The target is a bacterial DUF6036 domain-containing protein.

Target sequence: MLNEDYRDMLQALVEEKVKFLLVGAYALAAHGYPRATMDIDVWVMPDPDNADAVMRAIRRFGAPLHNLTRADLERDGTVFQIGVAPRRIDIITSASGLQFEEAFSRSSAVSIEGIEVHIPSVEDLIRNKRASGRTKDLADAEALEEMKDSEPEGPGYGS

Starting minibinder: MKKEEVLREFRKRFPKYFKEDGTFNGTIGDLEIEFDPERNIYGLIIRFPLSTIRHELKYPFPQ

Predicted structure:
């Protein structure tokens, strides 16, 4: 379930036509593996036109930009955090082990409280969690692998 | 030990946060460097009352 701030941010991103993936706990939940986390993680494509759109979305949402620039949103490794736990929004420009355009091409569109968002594939979430390497991330990767393995290869398909 | 290497790398990539003598520019937010040993990532962090900007570099540092 989205709180009001998360819904408002997602709506602002959609209205400004930002290319983004919803990652982290909400992506896990969308694949049937819910978490108790309260943070929302939004991975935005780090290119010039999309960076402009992200800046417009943050302004539409009503958060001050401070020293955040378009250039910051064009480079990997930027995190812009709005608020504090348990209602923190993270806008990120990179995800370990993944490239945005490839992950987006493999993503699925889902509806969350009437807002259409893209969620990475299970395979990409596993790849991301393993590349991140925290104990919690590795546990998530194992859980996702177990979910994926519930659909074993049928006879007659090679590996 | 590695603090000077990390500062040099962040200064190279993000000169706007540093003064000419290489120290943090105290007029820009509340600045610090963090290390996450589980992800092997250094972060340059600029804190504001309602938000935070972070610039993350995974070690070994990219070209």
């Amino acid at each position: 379930m989205l709180n009001e701030d998360y819904r408002d941010m997602l709506q602002a991103l959609v209205e400004e036509k930002v290319k983004f993936l919803l990652v982290g706990a909400y992506a896990l939940a969308a694949h049937g593996y819910p978490r108790a986390t309260m943070d929302i993680d939004v991975w935005v494509m780090p290119d010039p036109d999309n960076a402009d759109a992200v800046m417009r979305a943050i302004r539409r949402f009503g958060a001050p930009l401070h020293n955040l620039t378009r250039a910051d949103l064009e480079r990997d490794g930027t995190v812009f955090q709005i608020g504090v736990a348990p209602r923190r929004i993270d806008i990120i420009t990179s995800a370990s082990g993944l490239q945005f355009e490839e992950a987006f091409s493999r993503s699925s569109a889902v509806s969350i409280e009437g807002i259409e968002v893209h969620i990475p594939s299970v395979e990409d979430l596993i790849r991301n969690k393993r590349a991140s390497g925290r104990t919690k991330d590795l546990a998530d990767a194992e859980a996702l692998e177990e979910m994926k393995d519930s659909e074993p290869e049928g006879p007659g398909y090679g590996s | 030990m590695k603090k000077e290497e990390v500062l040099r790398e962040f200064r190279k990539r993000f000169p706007k946060y540093f003064k000419e003598d290489g120290t943090f520019n105290g007029t820009i937010g509340d600045l610090e460097i963090e290390f996450d040993p589980e992800r092997n990532i250094y972060g340059l962090i600029i804190r504001f009352p309602l938000s935070t900007i972070r610039h993350e570099l995974k070690y070994p540092f990219p070209q």

The structures and binding outcomes here are all model predictions, and experiments might show something different.

What happens to binding in the T27E variant? It likely stays put. The binder's Thr27 sits in a loop with no lasting contact with the target, and glutamate finds none either. The starting design remains the template, the best design so far, on which each trial builds.

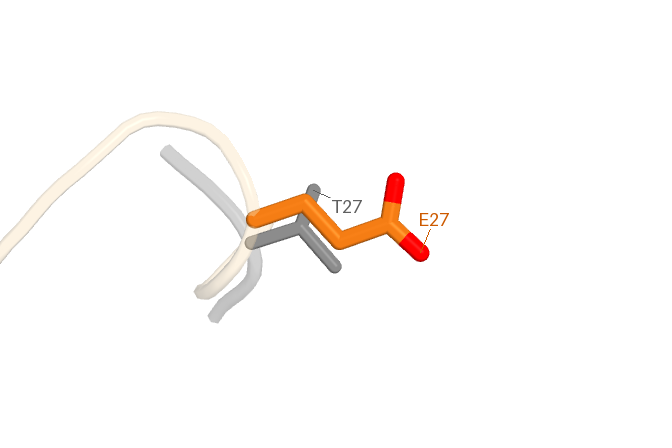
T27E, with the old side chain gray and the new one orange; target residues, blue in close-ups, are too distant to appear here. The close-ups each come from a single predicted structure, whose polar contacts are dashed; the discussion ignores those that don't recur across predictions.

How does H55Y fare against the target compared with the template? It is predicted to fare about equally. His55, on the binder's third strand, rests against the target's Asp72. Tyrosine adds a hydrogen bond to that aspartate, but the binder's Lys16 loses its salt bridge to it. Gain and loss may cancel, and His55 stays.

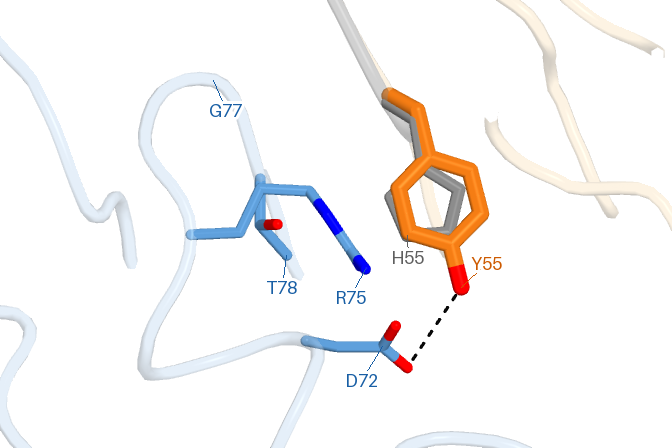
H55Y beside the target's Asp72, Arg75, Gly77 and Thr78.

If you tried T52L, what would you anticipate? A large decline in predicted binding. Thr52, also on the binder's third strand, forms a backbone hydrogen bond with the target's Gln81. Leucine could in principle do the same, yet the variant cannot be reliably placed on the target. The contacts do not explain why, and the mutation is dropped.

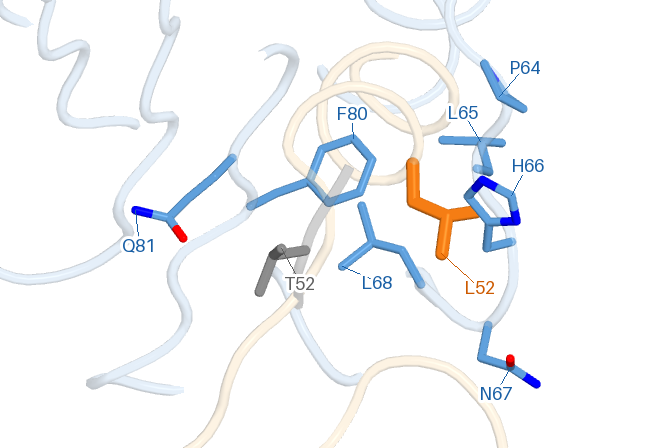
T52L overlaid on the template's pose, with target residues including His66, Phe80 and Gln81.

Does F14L+T52I raise binding? No, it is predicted to lower it sharply. In the template, the binder's loop residue Phe14 lies against the target's Arg75, while the variant has no dependable docking position. Leucine gives up the aromatic face that suits arginine. Isoleucine keeps threonine's strand-friendly branching but loses its hydroxyl. Either could be responsible, and neither is kept.

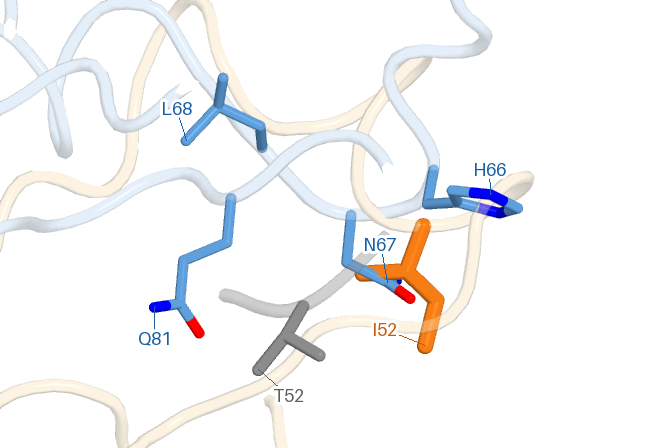
T52I overlaid on the template's pose, near the target's His66, Asn67, Leu68 and Gln81.

Can you order D36T+I53Q without worrying about losing binding? No, binding likely drops steeply. Asp36, on the binder's first strand, only grazes the target's Arg134, whereas Ile53, on its third, nestles against the target's Asn67, Leu68 and Phe80. No convincing complex emerges for the variant. Polar glutamine may suit that partly greasy patch poorly, though the pair cannot isolate this. The template stands.

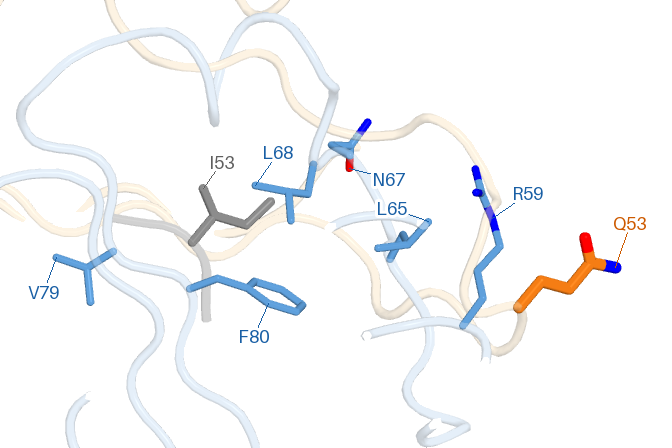
I53Q overlaid on the template's pose, with target residues including Asn67, Leu68 and Phe80.

What becomes of binding with T52N+R54L? It likely goes far down. The binder's Arg54 continues the strand pairing from Thr52, bonding to the backbone of the target's Val79 and lying against Val79 and Gln81. The variant's placement is uncertain. Asparagine is a poorer strand former than threonine, and leucine lacks arginine's reach and charge, so both are suspects and both are discarded.

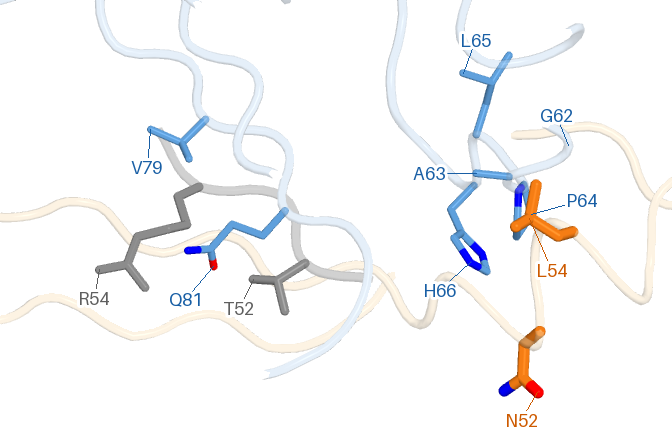
T52N+R54L overlaid on the template's pose, with target residues including Val79 and Gln81.

How does F48L+E56H compare with the template? It is predicted to fare much worse. The binder's loop residue Phe48 leans on the target's His66 and Asn67, and its third-strand Glu56 pairs with the backbone of the target's Gly77. With the ring and the acid both replaced, no trustworthy arrangement appears. Their effects cannot be separated, and the template is unchanged.

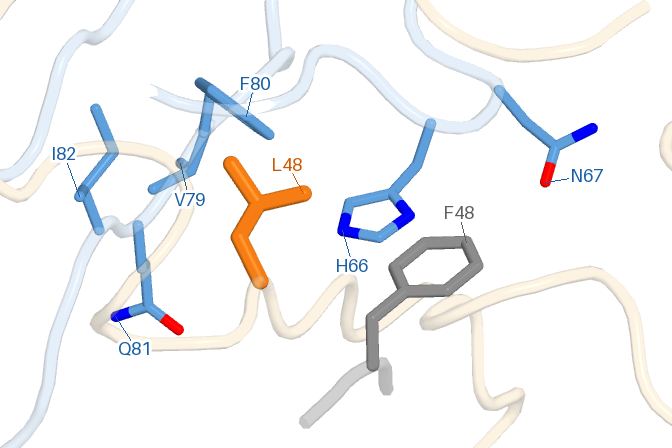
F48L overlaid on the template's pose, with target residues including His66 and Asn67.

What would you expect from F14M+R54N? A steep decline in modelled binding. Methionine removes the ring that meets the target's Arg75, and asparagine is much shorter than the arginine lying across the target's Val79 and Gln81. Lost packing at either site is plausible, but the variant docks too uncertainly to tell, and it is set aside.

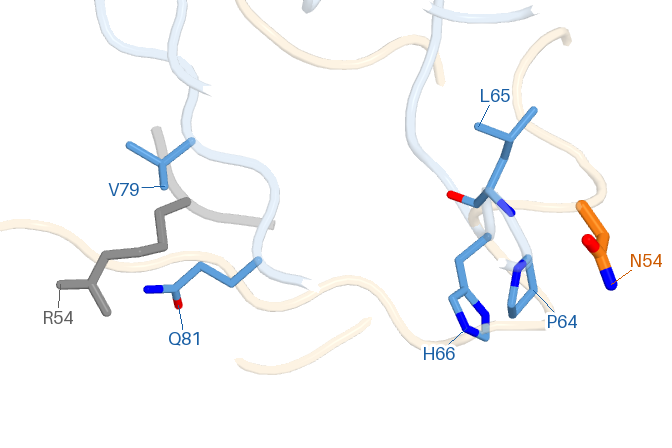
R54N overlaid on the template's pose, near the target's Pro64, Leu65, His66, Val79 and Gln81.

Would you say R39I raises binding? It doesn't; predicted binding falls a long way. The binder's loop residue Arg39 presses against the target's Arg134 despite their shared positive charge. Isoleucine removes that repulsion, yet leaves no reliable complex. Arginines can stack on one another, so perhaps the packing is worth more than the repulsion costs. Arg39 stays.

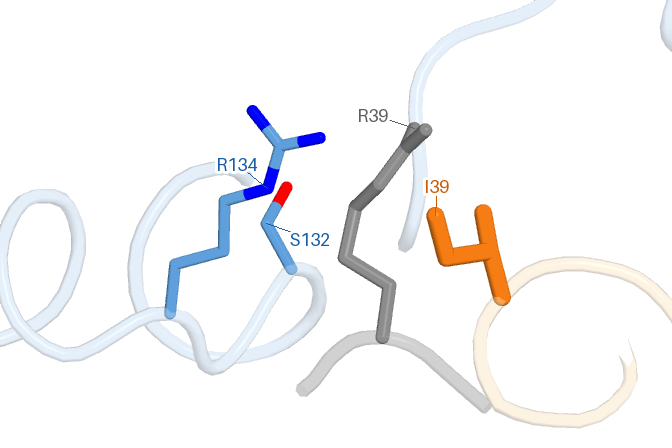
R39I overlaid on the template's pose, beside the target's Ser132 and Arg134.

Is E56Q safe to order without losing binding? No, binding likely drops a great deal. Glutamine keeps both the backbone hydrogen bond and the packing with the target's Gly77, so the contacts do not account for the loss. The negative charge may matter over a longer range, and the template keeps Glu56.

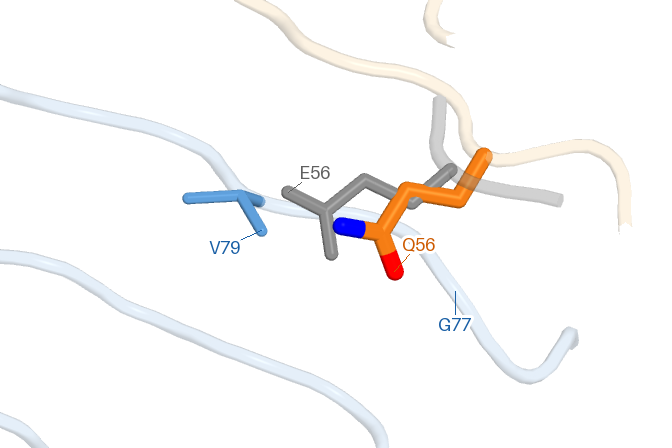
E56Q beside the target's Gly77 and Val79.

What happens to binding with F14Q+Y17R? It likely falls sharply. In this binder loop, Phe14 meets the target's Arg75 and Tyr17 just brushes the target's Asp72. Arginine might seem a good partner for that acid, but the variant has no well-defined binding position and is dropped. Every Phe14 replacement so far has fared badly, although always alongside another mutation.

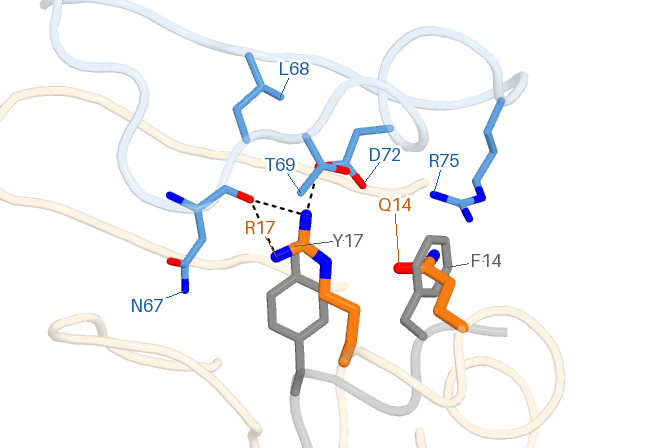
F14Q+Y17R with target residues including Asn67, Asp72 and Arg75.

How does R54E fare beside the template? Far worse, by prediction. A shorter, oppositely charged side chain replaces the one covering the target's Val79 and Gln81, and the binder no longer docks convincingly. Because this mutation comes alone, it points to the arginine side chain itself, whether for length or for charge. Arg54 is retained.

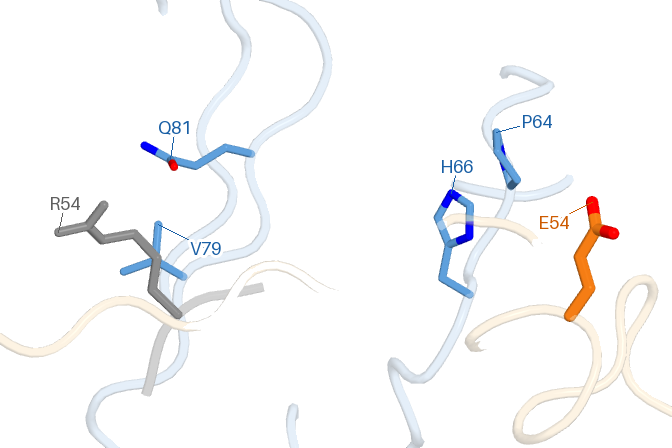
R54E overlaid on the template's pose, near the target's Pro64, His66, Val79 and Gln81.

If you tried E38A+R54I, what outcome would you anticipate? A large predicted decline. The binder's loop residue Glu38 rests on the target's Arg134 and hydrogen-bonds to Thr135, whereas alanine only skims the target's Ser132, Gly133 and Arg134. The binder's Ile54 holds on to the target's Val79 but not Gln81. The binder also shifts, and its Arg39 comes off the target's Arg134. Both regions may contribute, and neither mutation is kept.

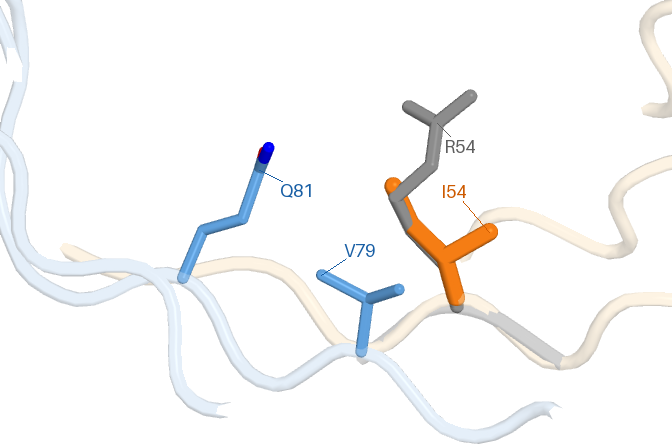
R54I beside the target's Val79 and Gln81.

Does R13L raise binding? It doesn't; computed binding is about flat. Arg13, in the binder's first helix, sits near the like-charged Arg75 of the target. Leucine removes the charge and makes only glancing contact, which suggests the repulsion costs little. The template is still the starting design.

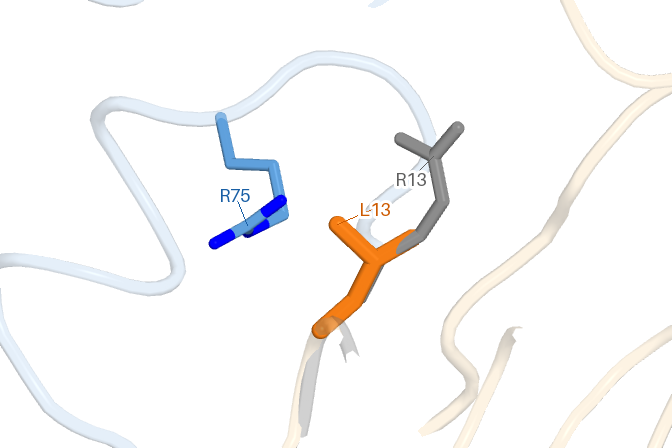
R13L beside the target's Arg75.

Can you order F48Y without worrying about losing binding? Yes, binding is expected to improve. Like phenylalanine, tyrosine lays its ring against the target's His66, and it now hydrogen-bonds to the target's Asn67. The binder's Ile28 also gains a backbone hydrogen bond to that asparagine. Keeping the ring while adding a hydroxyl seems to suit this polar loop, and the variant becomes the template.

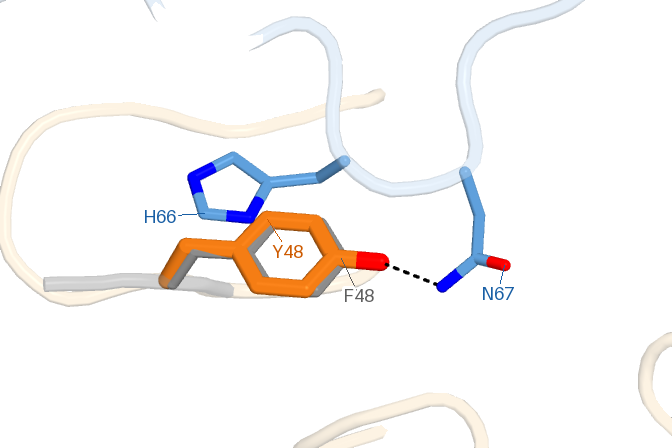
F48Y beside the target's His66 and Asn67.

What happens to binding when S51V+L57E is added? It likely goes up. Both mutations lie on the binder's third strand. Ser51 hydrogen-bonds to the target's His66 and touches Phe80, and valine trades that bond for nonpolar contact with the target's Pro64, Phe80 and Ile82. The binder's Leu57 has no lasting contact, while Glu57 just reaches the target's Arg75.

Elsewhere, the binder's Tyr17 and Leu50 settle against the target's Asn67 and Pro64 respectively, and its Ile28 loses both hydrogen bond and packing with Asn67. Filling a hydrophobic patch is a plausible explanation, but neither mutation is tested alone. Both are carried forward.

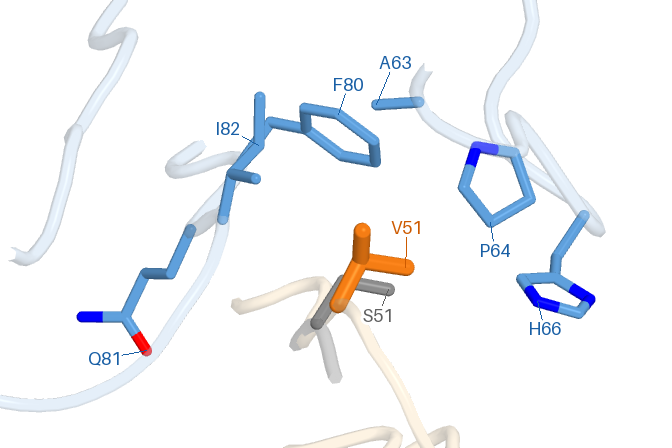
S51V among target residues including Pro64, His66, Phe80 and Ile82.

The best design overall is F48Y+S51V+L57E, which has a confidently modelled interface and is predicted to bind better than the start.

Final sequence: MKKEEVLREFRKRFPKYFKEDGTFNGTIGDLEIEFDPERNIYGLIIRYPLVTIRHEEKYPFPQ

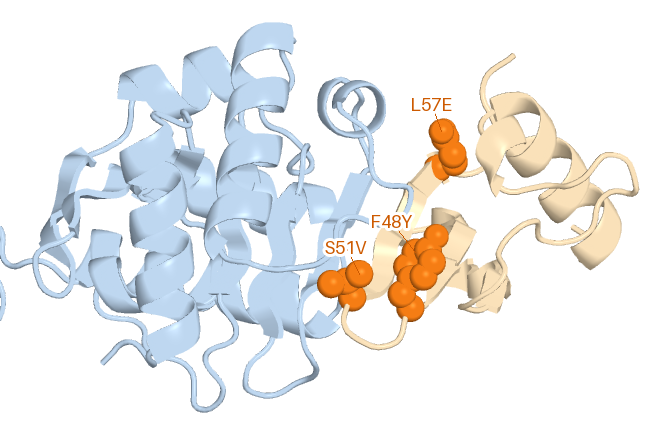
The final complex, with the target pale blue, the binder pale orange and the side chains changed by F48Y+S51V+L57E as orange spheres.

So what does this target want from a binder? The predictions favor backbone pairing from the binder's Leu50, Thr52, Arg54 and Glu56 to the target's Gly83, Gln81, Val79 and Gly77. In the preferred design, branched nonpolar side chains at binder positions 51 and 53 meet the target's Phe80, with Val51 supported only together with Glu57. A hydroxyl-bearing ring at binder position 48 suits the target's His66 and Asn67. Further out, the binder's Phe14 offers a ring to the target's Arg75, its Lys16 forms a salt bridge with the target's Asp72, and its charged Asp36, Glu38 and Arg39 gather around the target's Arg134.

The predictions argue most directly against T52L, R54E, E56Q and R39I, each very costly alone. Replacing the binder's Phe14, Glu38 or Ile53, or removing its ring at position 48, looks risky on the weaker evidence of paired mutations. They also favor caution with seemingly easy changes, since a residue that bonds through its backbone may still need its side chain, and one beside a like charge may still be worth keeping.